Researcher: How does a binder grip a surface that is mostly helix and crowded with arginines, whose side chains combine a positive tip with a long, greasy stem? The target is a DUF2218 domain-containing protein from Actinomycetes, and the binder is a nanobody, numbered sequentially along its chain.

The target sequence is MTNTATATVATTAAPRYAKQLASHLGRRSEIKEIGEDIAIVLTVGECRLHSTPEALELTATADTEEDLKTVTRVVGSHLERFGQRNELAVDWNY

The starting nanobody is EVQLVESGGGLVQPGGSLRLSCTASGMDLRDALTGWYRQAPGNQRELAATIDSTPFTDYADSVKGRFTISRDKNTVYLQMNSLKPEDTAVYYCHLTDDSPNWELKDYWGQGTQVTVSS

In silico complex, binder last:
């Protein structure tokens, strides 16, 4: 059973933020390139990043709700830190 | 424990230059989000510049074009040109990295004074 959460982060710099996330989180996680998308594969689940000209779209998946909350916290907090000067906020839909 | 040691501050005339250095022990700065914050008397601490692992650099509007951030394995630098009295502040080296459970950890230097006399 797969648990899923999504977020859409409004930004005109989605490819930059996706690259920042992959560069940083890839120190201790696997990064897969799937077409134009990036998947961050953590121990407890993964998050797929899809860039559009107006947004970075995030799809987190995990086997349990607890692990899903971990994936969303890790990806969300790091993205908010990288986007701090632009006051990015990541609001997850579970 | 990560320790940050700043140097390079001082007194300079308007239009002058200074180069700040911050040496980190215990980690590779090329993998972290590092930067410089500053705090003028009576103000809150504000971001001046950051550099991350990509490396993407970002600057406050007030210093863009005049300050340049760079780094190597264990040292982050701030080249400050065309200094103005408004740049007078204590400059703090800042590092963000992770605990083993992906909690963000912030580390701060003790600060170095930059004074631009008018």
């Amino acid at each position: 059973m797969t648990n899923t959460a999504t977020a859409t982060v409004a930004t005109t710099a989605a490819p930059r933020y996706a690259k920042q996330l992959a560069s940083h989180l890839g120190r201790r996680s696997e990064i897969k390139e799937i077409g134009e998308d990036i998947a961050i594969v953590l121990t407890v689940g993964e998050c797929r990043l899809h860039s559009t000209p107006e947004a970075l779209e995030l799809t987190a998946t995990a086997d349990t709700e607890e692990d899903l909350k971990t994936v969303t916290r890790v990806v969300g907090s790091h993205l908010e830190r990288f986007g701090q000067r632009n006051e990015l906020a990541v609001d997850w839909n579970y | 424990e990560v320790q940050l040691v700043e140097s390079g501050g001082g007194l300079v005339q308007p239009g002058g230059s200074l180069r700040l250095s911050c040496t980190a022990s215990g980690m590779d700065l090329r993998d972290a989000l590092t930067g410089w914050y500053r705090q003028a008397p009576g103000n809150q601490r504000e971001l001046a510049a950051t550099i991350d692992s990509t490396p993407f650099t970002d600057y406050a509007d007030s210093v863009k074009g005049r300050f340049t951030i760079s780094r190597d394995k264990n040292t982050v630098y701030l080249q400050m040109n065309s200094l103005k009295p408004e740049d007078t502040a204590v400059y703090y080296c800042h590092l963000t990295d992770d605990s083993p459970n992906w909690e963000l950890k912030d580390y701060w230097g003790q600060g170095t004074q930059v004074t631009v006399s008018s």

Modeller: All the structures and binding changes here are computed, not measured. Each trial makes a substitution in the nanobody and compares it with the best design so far.

Researcher: The binder's S53, in CDR2, hydrogen-bonds to target S23. Give me a call on S53M: keep, cut, or indifferent?

Modeller: Cut; predicted binding worsens. Methionine rests against target S23 and H24, but the hydrogen bond is gone. Nonpolar contact seems a poor exchange for it.

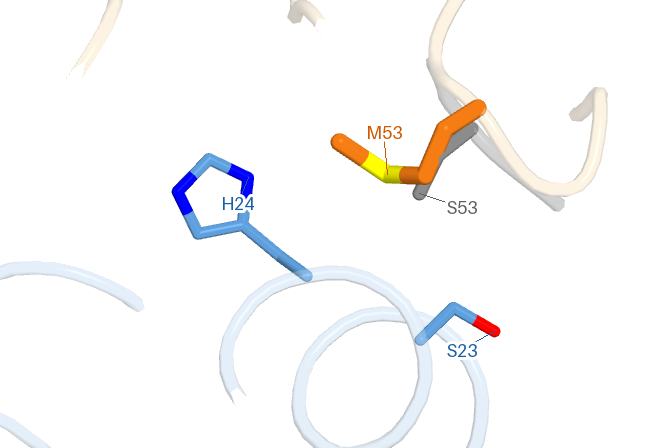
S53M beside target S23 and H24, with the old side chain gray, the new one orange and target residues blue. Only one of the repeated predictions is pictured each time, with dashes for its possible hydrogen bonds; the discussion ignores those that don't recur across predictions.

Researcher: L104, in CDR3, lies against target S77, H78 and R81. Would L104Q make a stronger or weaker binder?

Modeller: Weaker, by prediction. Glutamine hydrogen-bonds to the side chain and backbone of S77 and still touches H78, but leaves R81. In this design, the polar bonds apparently don't repay the lost packing.

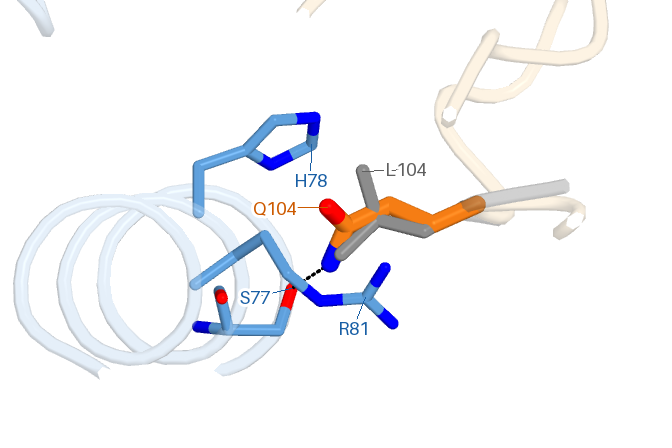
L104Q with target S77, H78 and R81.

Researcher: D106, also in CDR3, forms a salt bridge with target R81. Should I expect D106W to leave binding intact, or change it?

Modeller: Expect a change for the worse. Tryptophan lies against R81 but cannot pair with its charge, which is the likely cost. Contacts also shift elsewhere, with binder D31 losing target R27.

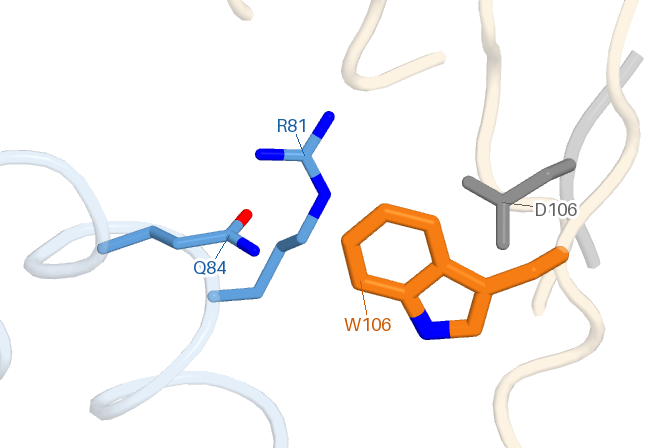
D106W with target R81 and Q84.

Researcher: D97, in CDR3, pairs with the charge of target R27. How does D97Y compare with the best design so far?

Modeller: It matches it closely in predicted affinity. Tyrosine finds no lasting contact with the target, so this salt bridge looks dispensable, perhaps because binder D98 also pairs with R27.

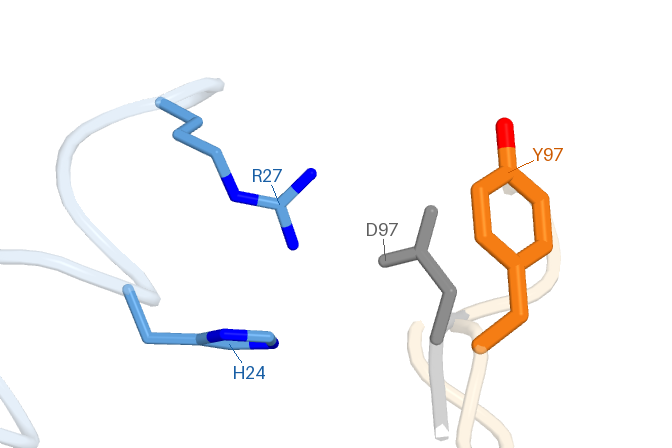
D97Y with target H24 and R27.

Researcher: Back to L104 and its contacts with target S77, H78 and R81. Keep, cut, or indifferent on L104P?

Modeller: Cut; predicted binding worsens greatly. Proline retains only R81. Its ring reaches less far than leucine and constrains the backbone, so it may both uncover the target helix and reshape CDR3.

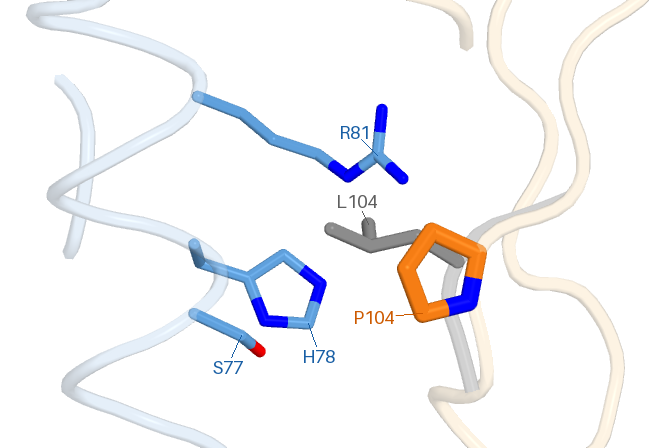
L104P with target S77, H78 and R81.

Researcher: F56, in CDR2, sits against target R16 and Q20. Would you call F56Y stronger or weaker?

Modeller: Neither; it is predicted to be comparable. Tyrosine touches the same residues, suggesting that the ring does the work and the hydroxyl is simply tolerated.

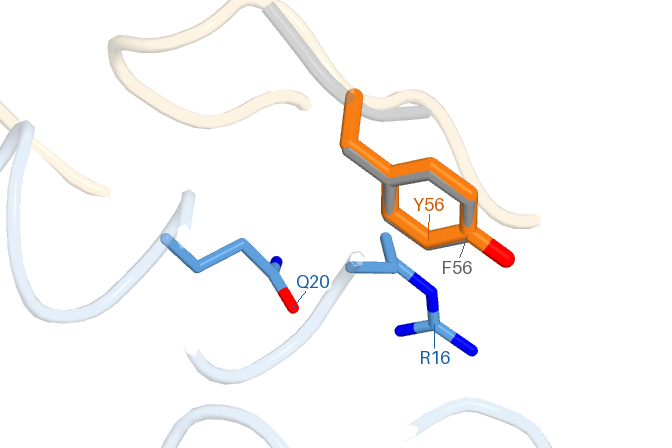
F56Y with target R16 and Q20.

Researcher: D58, in CDR2, lies against target R85 and forms a salt bridge with it. Would D58G leave binding intact, or change it?

Modeller: Change it, for the worse, in the model. Glycine has no stable contact with the target. The lost charge pairing and packing probably explain it, though a more flexible backbone could contribute.

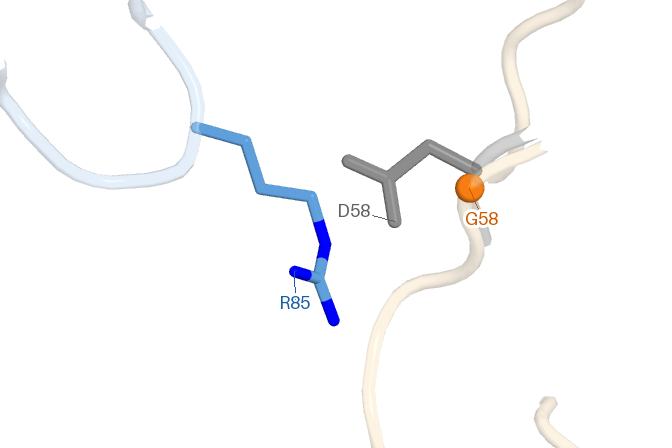
D58G with target R85.

Researcher: Return to S53 and its hydrogen bond to target S23. How does the S53R variant compare in affinity?

Modeller: It is predicted to outperform the starting design, and becomes the best design so far. Arginine hydrogen-bonds to both the side chain and backbone of S23 and lies along target R27. That brings like charges close, but the bonding and packing seem to outweigh the repulsion. Unlike methionine, it offers length without giving up hydrogen bonds.

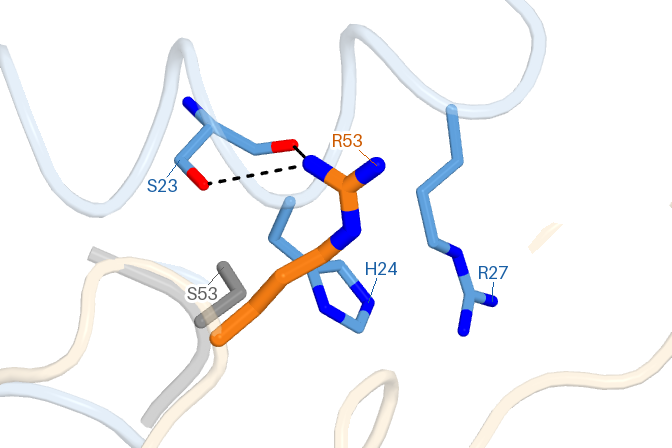
S53R with target S23, H24 and R27.

Researcher: With S53R carried forward, T54 in CDR2 touches target K19 and Q20. What is your call on T54I?

Modeller: Indifferent; predicted binding is flat. Isoleucine keeps those contacts and reaches target S23 as well. Neither the threonine hydroxyl nor extra nonpolar bulk appears to matter much, and T54 stays.

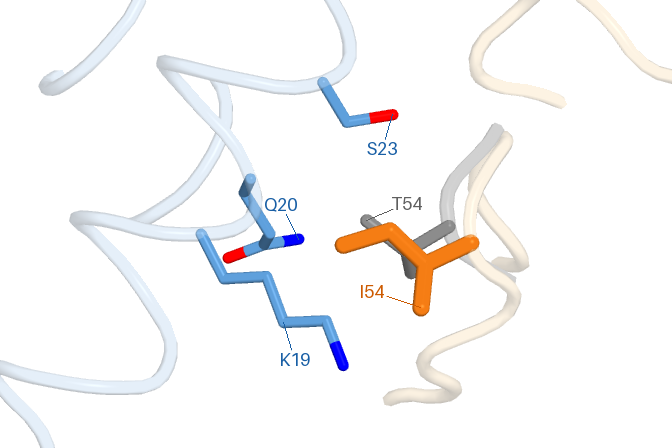
T54I with target K19, Q20 and S23.

Researcher: L104 still lies against target S77, H78 and R81. With R53 present, would L104Q be stronger or weaker?

Modeller: Neither; this time the prediction is comparable. Glutamine again hydrogen-bonds to S77, touches H78 and gives up R81. Its local contacts don't explain why the earlier penalty disappears. It brings no gain in either background, so leucine stays.

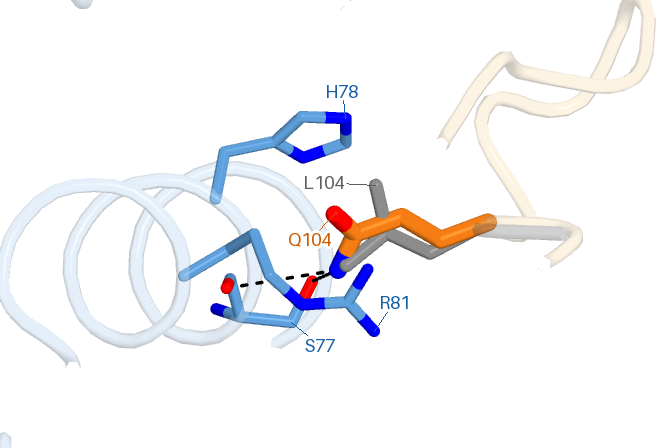
L104Q with target S77, H78 and R81.

Researcher: F56 has its ring against target R16 and Q20. Should I expect F56N to preserve binding, or change it?

Modeller: Expect a large change for the worse. Asparagine touches R16 but loses Q20, and farther away binder L33 and Y37 lose target R81 and Q84, respectively. A small polar group probably cannot replace the ring's broad face.

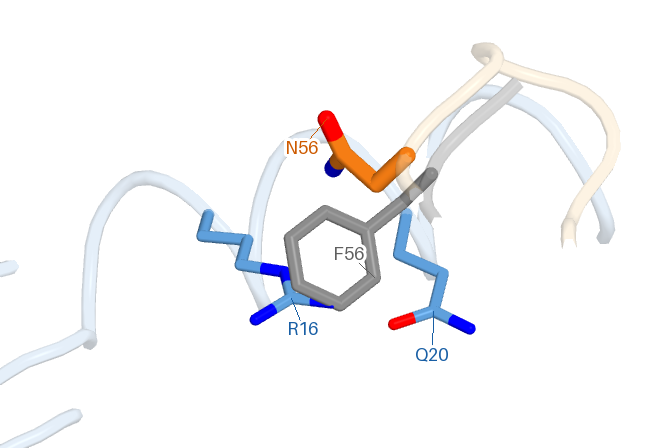
F56N with target R16 and Q20.

Researcher: Y59, in CDR2, hydrogen-bonds through its backbone to target R85. How does Y59D compare with the best design so far?

Modeller: The two are closely matched in the prediction. Aspartate keeps the backbone bond and forms no salt bridge. The side chain seems to contribute little to this interface.

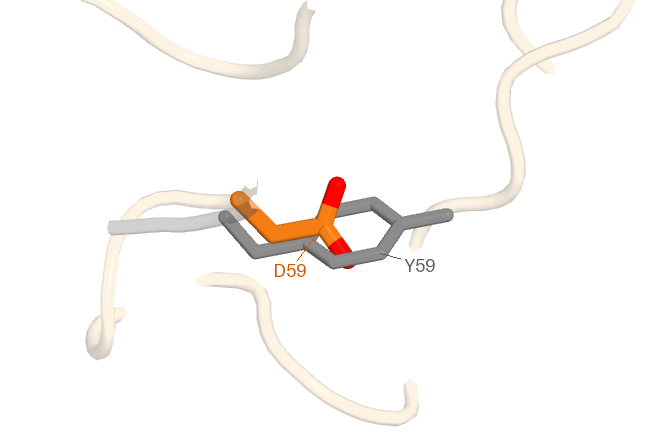
Y59D, with no target residue near enough to be drawn.

Researcher: Give me a call on L104V, at the leucine covering target S77, H78 and R81.

Modeller: Cut; computed binding worsens. Valine touches the same residues, but binder T96 loses its hydrogen bond to R81. The shorter, branched side chain may fit less snugly, so being hydrophobic does not appear to be enough.

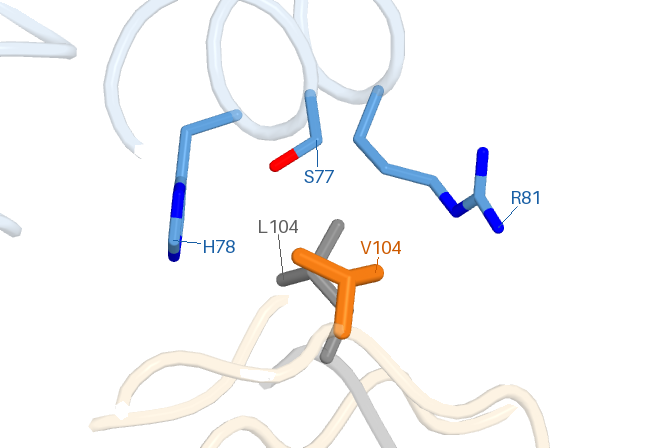
L104V with target S77, H78 and R81.

Researcher: If D97W replaces the aspartate that pairs with target R27, is the binder stronger or weaker?

Modeller: Neither; modelled binding is about the same. Tryptophan rests against R27, and binder D98 gains a salt bridge to target R28. Together with the tyrosine result, this suggests that position 97 needs no charge.

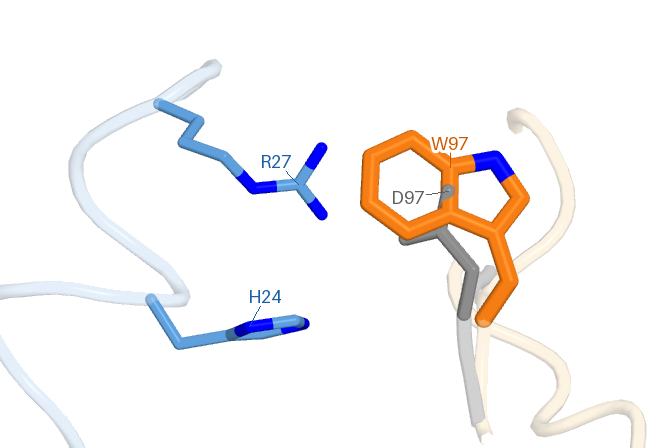
D97W with target H24 and R27.

Researcher: Would F56S, removing the ring that meets target R16 and Q20, leave binding intact or change it?

Modeller: The predicted change is for the worse. Serine touches Q20 but loses R16. Both small polar replacements fall short where tyrosine holds up, which points to a need for a large, probably aromatic surface. The contacts don't clearly explain why asparagine fares worse than serine.

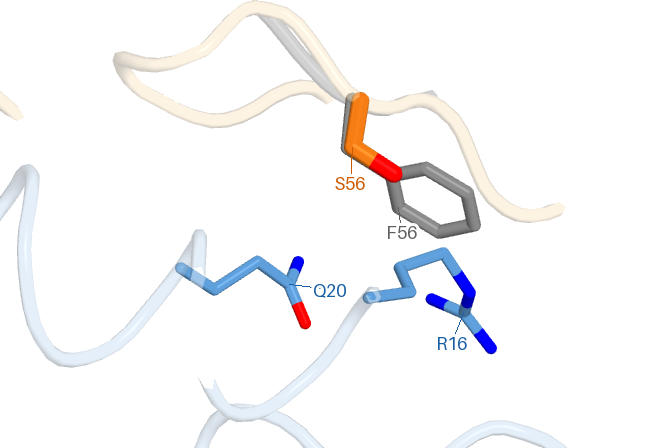
F56S with target R16 and Q20.

Researcher: Y59 meets target R85 through its backbone hydrogen bond. Where does Y59W stand in affinity?

Modeller: Level with the best design so far, as predicted by the model. Tryptophan only grazes R85, and the backbone bond is no longer evident. Even that bond seems to count for little.

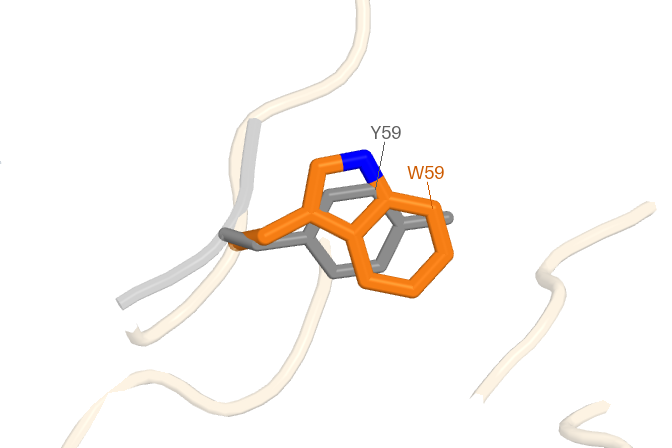
Y59W, with no target residue near enough to be drawn.

Researcher: P100, in CDR3, now makes only glancing contact with target R28. Keep, cut, or indifferent on P100E?

Modeller: Keep; predicted binding improves, making this the best design so far. Glutamate itself has no lasting target contact. Instead, binder D98 gains a salt bridge and a backbone hydrogen bond to R28, while D97 loses its bridge to R27 and R53 no longer sits close to that arginine's charge. Removing proline may let the loop settle better, and the added negative charge may suit this positive surface. The trial cannot separate those explanations.

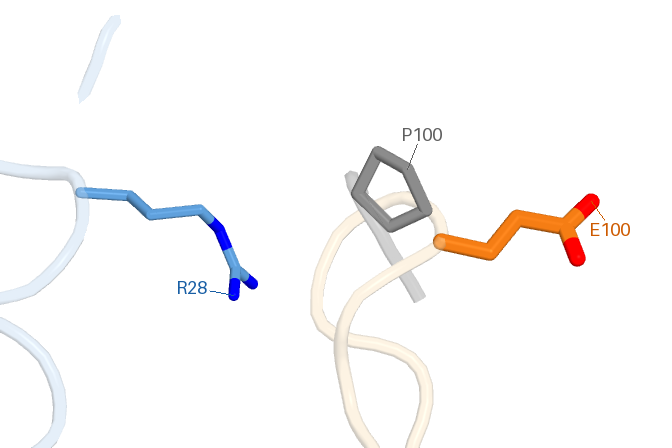
P100E with target R28.

Researcher: Now with S53R+P100E in place, T57 in CDR2 just brushes target R16. Would T57I be stronger or weaker?

Modeller: Neither; the prediction is comparable. Isoleucine makes no consistent contact with the target, and the hydrogen bond to target H24 passes from binder D98 to D52. Position 57 looks peripheral, and threonine stays.

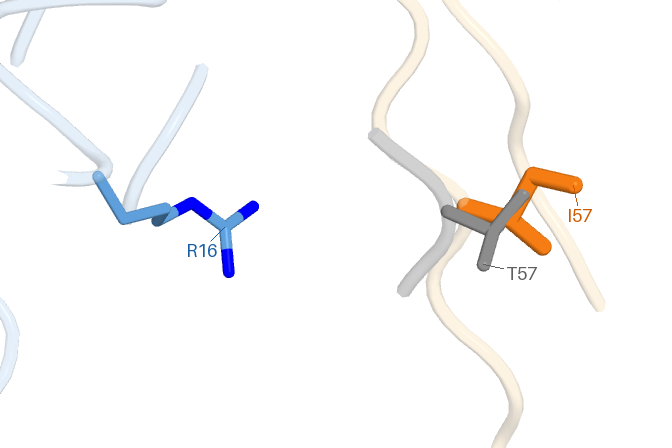
T57I with target R16.

Researcher: In this design F56 lies against target R16, K19 and Q20. Should I expect F56Y to leave binding intact, or change it?

Modeller: Expect it to stay intact. Tyrosine keeps its packing on R16 and Q20 and hydrogen-bonds to R16, but loses K19. The exchange appears even, so phenylalanine stays.

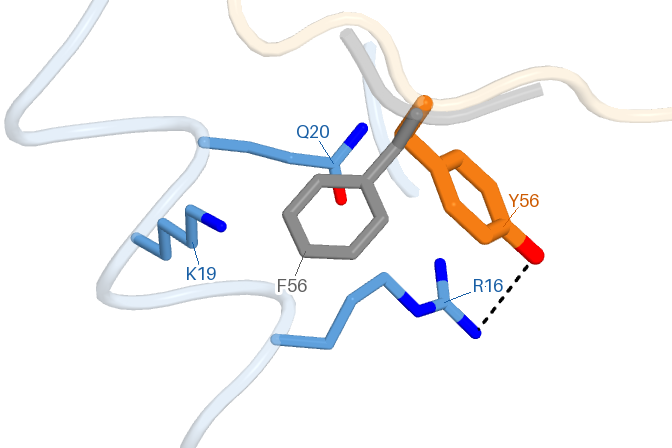
F56Y with target R16, K19 and Q20.

Researcher: Which design comes out best overall?

Modeller: The one carrying S53R+P100E. It is predicted to bind far better than the start, and its modelled interface is a confident one.

Its sequence is EVQLVESGGGLVQPGGSLRLSCTASGMDLRDALTGWYRQAPGNQRELAATIDRTPFTDYADSVKGRFTISRDKNTVYLQMNSLKPEDTAVYYCHLTDDSENWELKDYWGQGTQVTVSS

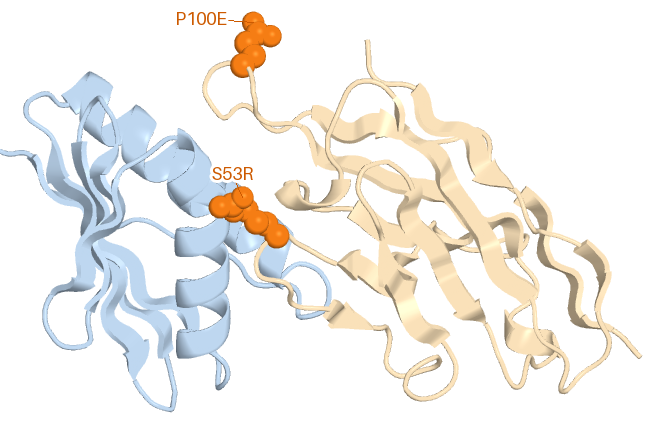
The whole final complex, with the target pale blue, the binder pale orange and the side chains that differ from the start as orange spheres.

Researcher: What does this target want from a binder?

Modeller: The predictions favor acids at particular arginines: binder D58 at target R85, and D106 at R81. They also favor an aromatic ring at 56 over target R16 and Q20, and leucine at 104 against S77, H78 and R81. At 53 they prefer arginine, which hydrogen-bonds to target S23 while reaching along R27. At 100 they prefer glutamate to proline, apparently through an indirect effect.

Binder D98, which engages target H24, R27, R28 and H78, and W102, which nestles among L25, R28, L42, V74 and H78, look central too, though neither is tested by substitution. Positions 54, 57, 59 and 97 accept the changes tried without gaining from them.

The predictions argue against removing the acids at 58 and 106, small polar residues at 56, methionine at 53, and valine or especially proline at 104, where glutamine is neutral at best. A new contact alone is no reason to expect tighter binding, because what it replaces matters as much.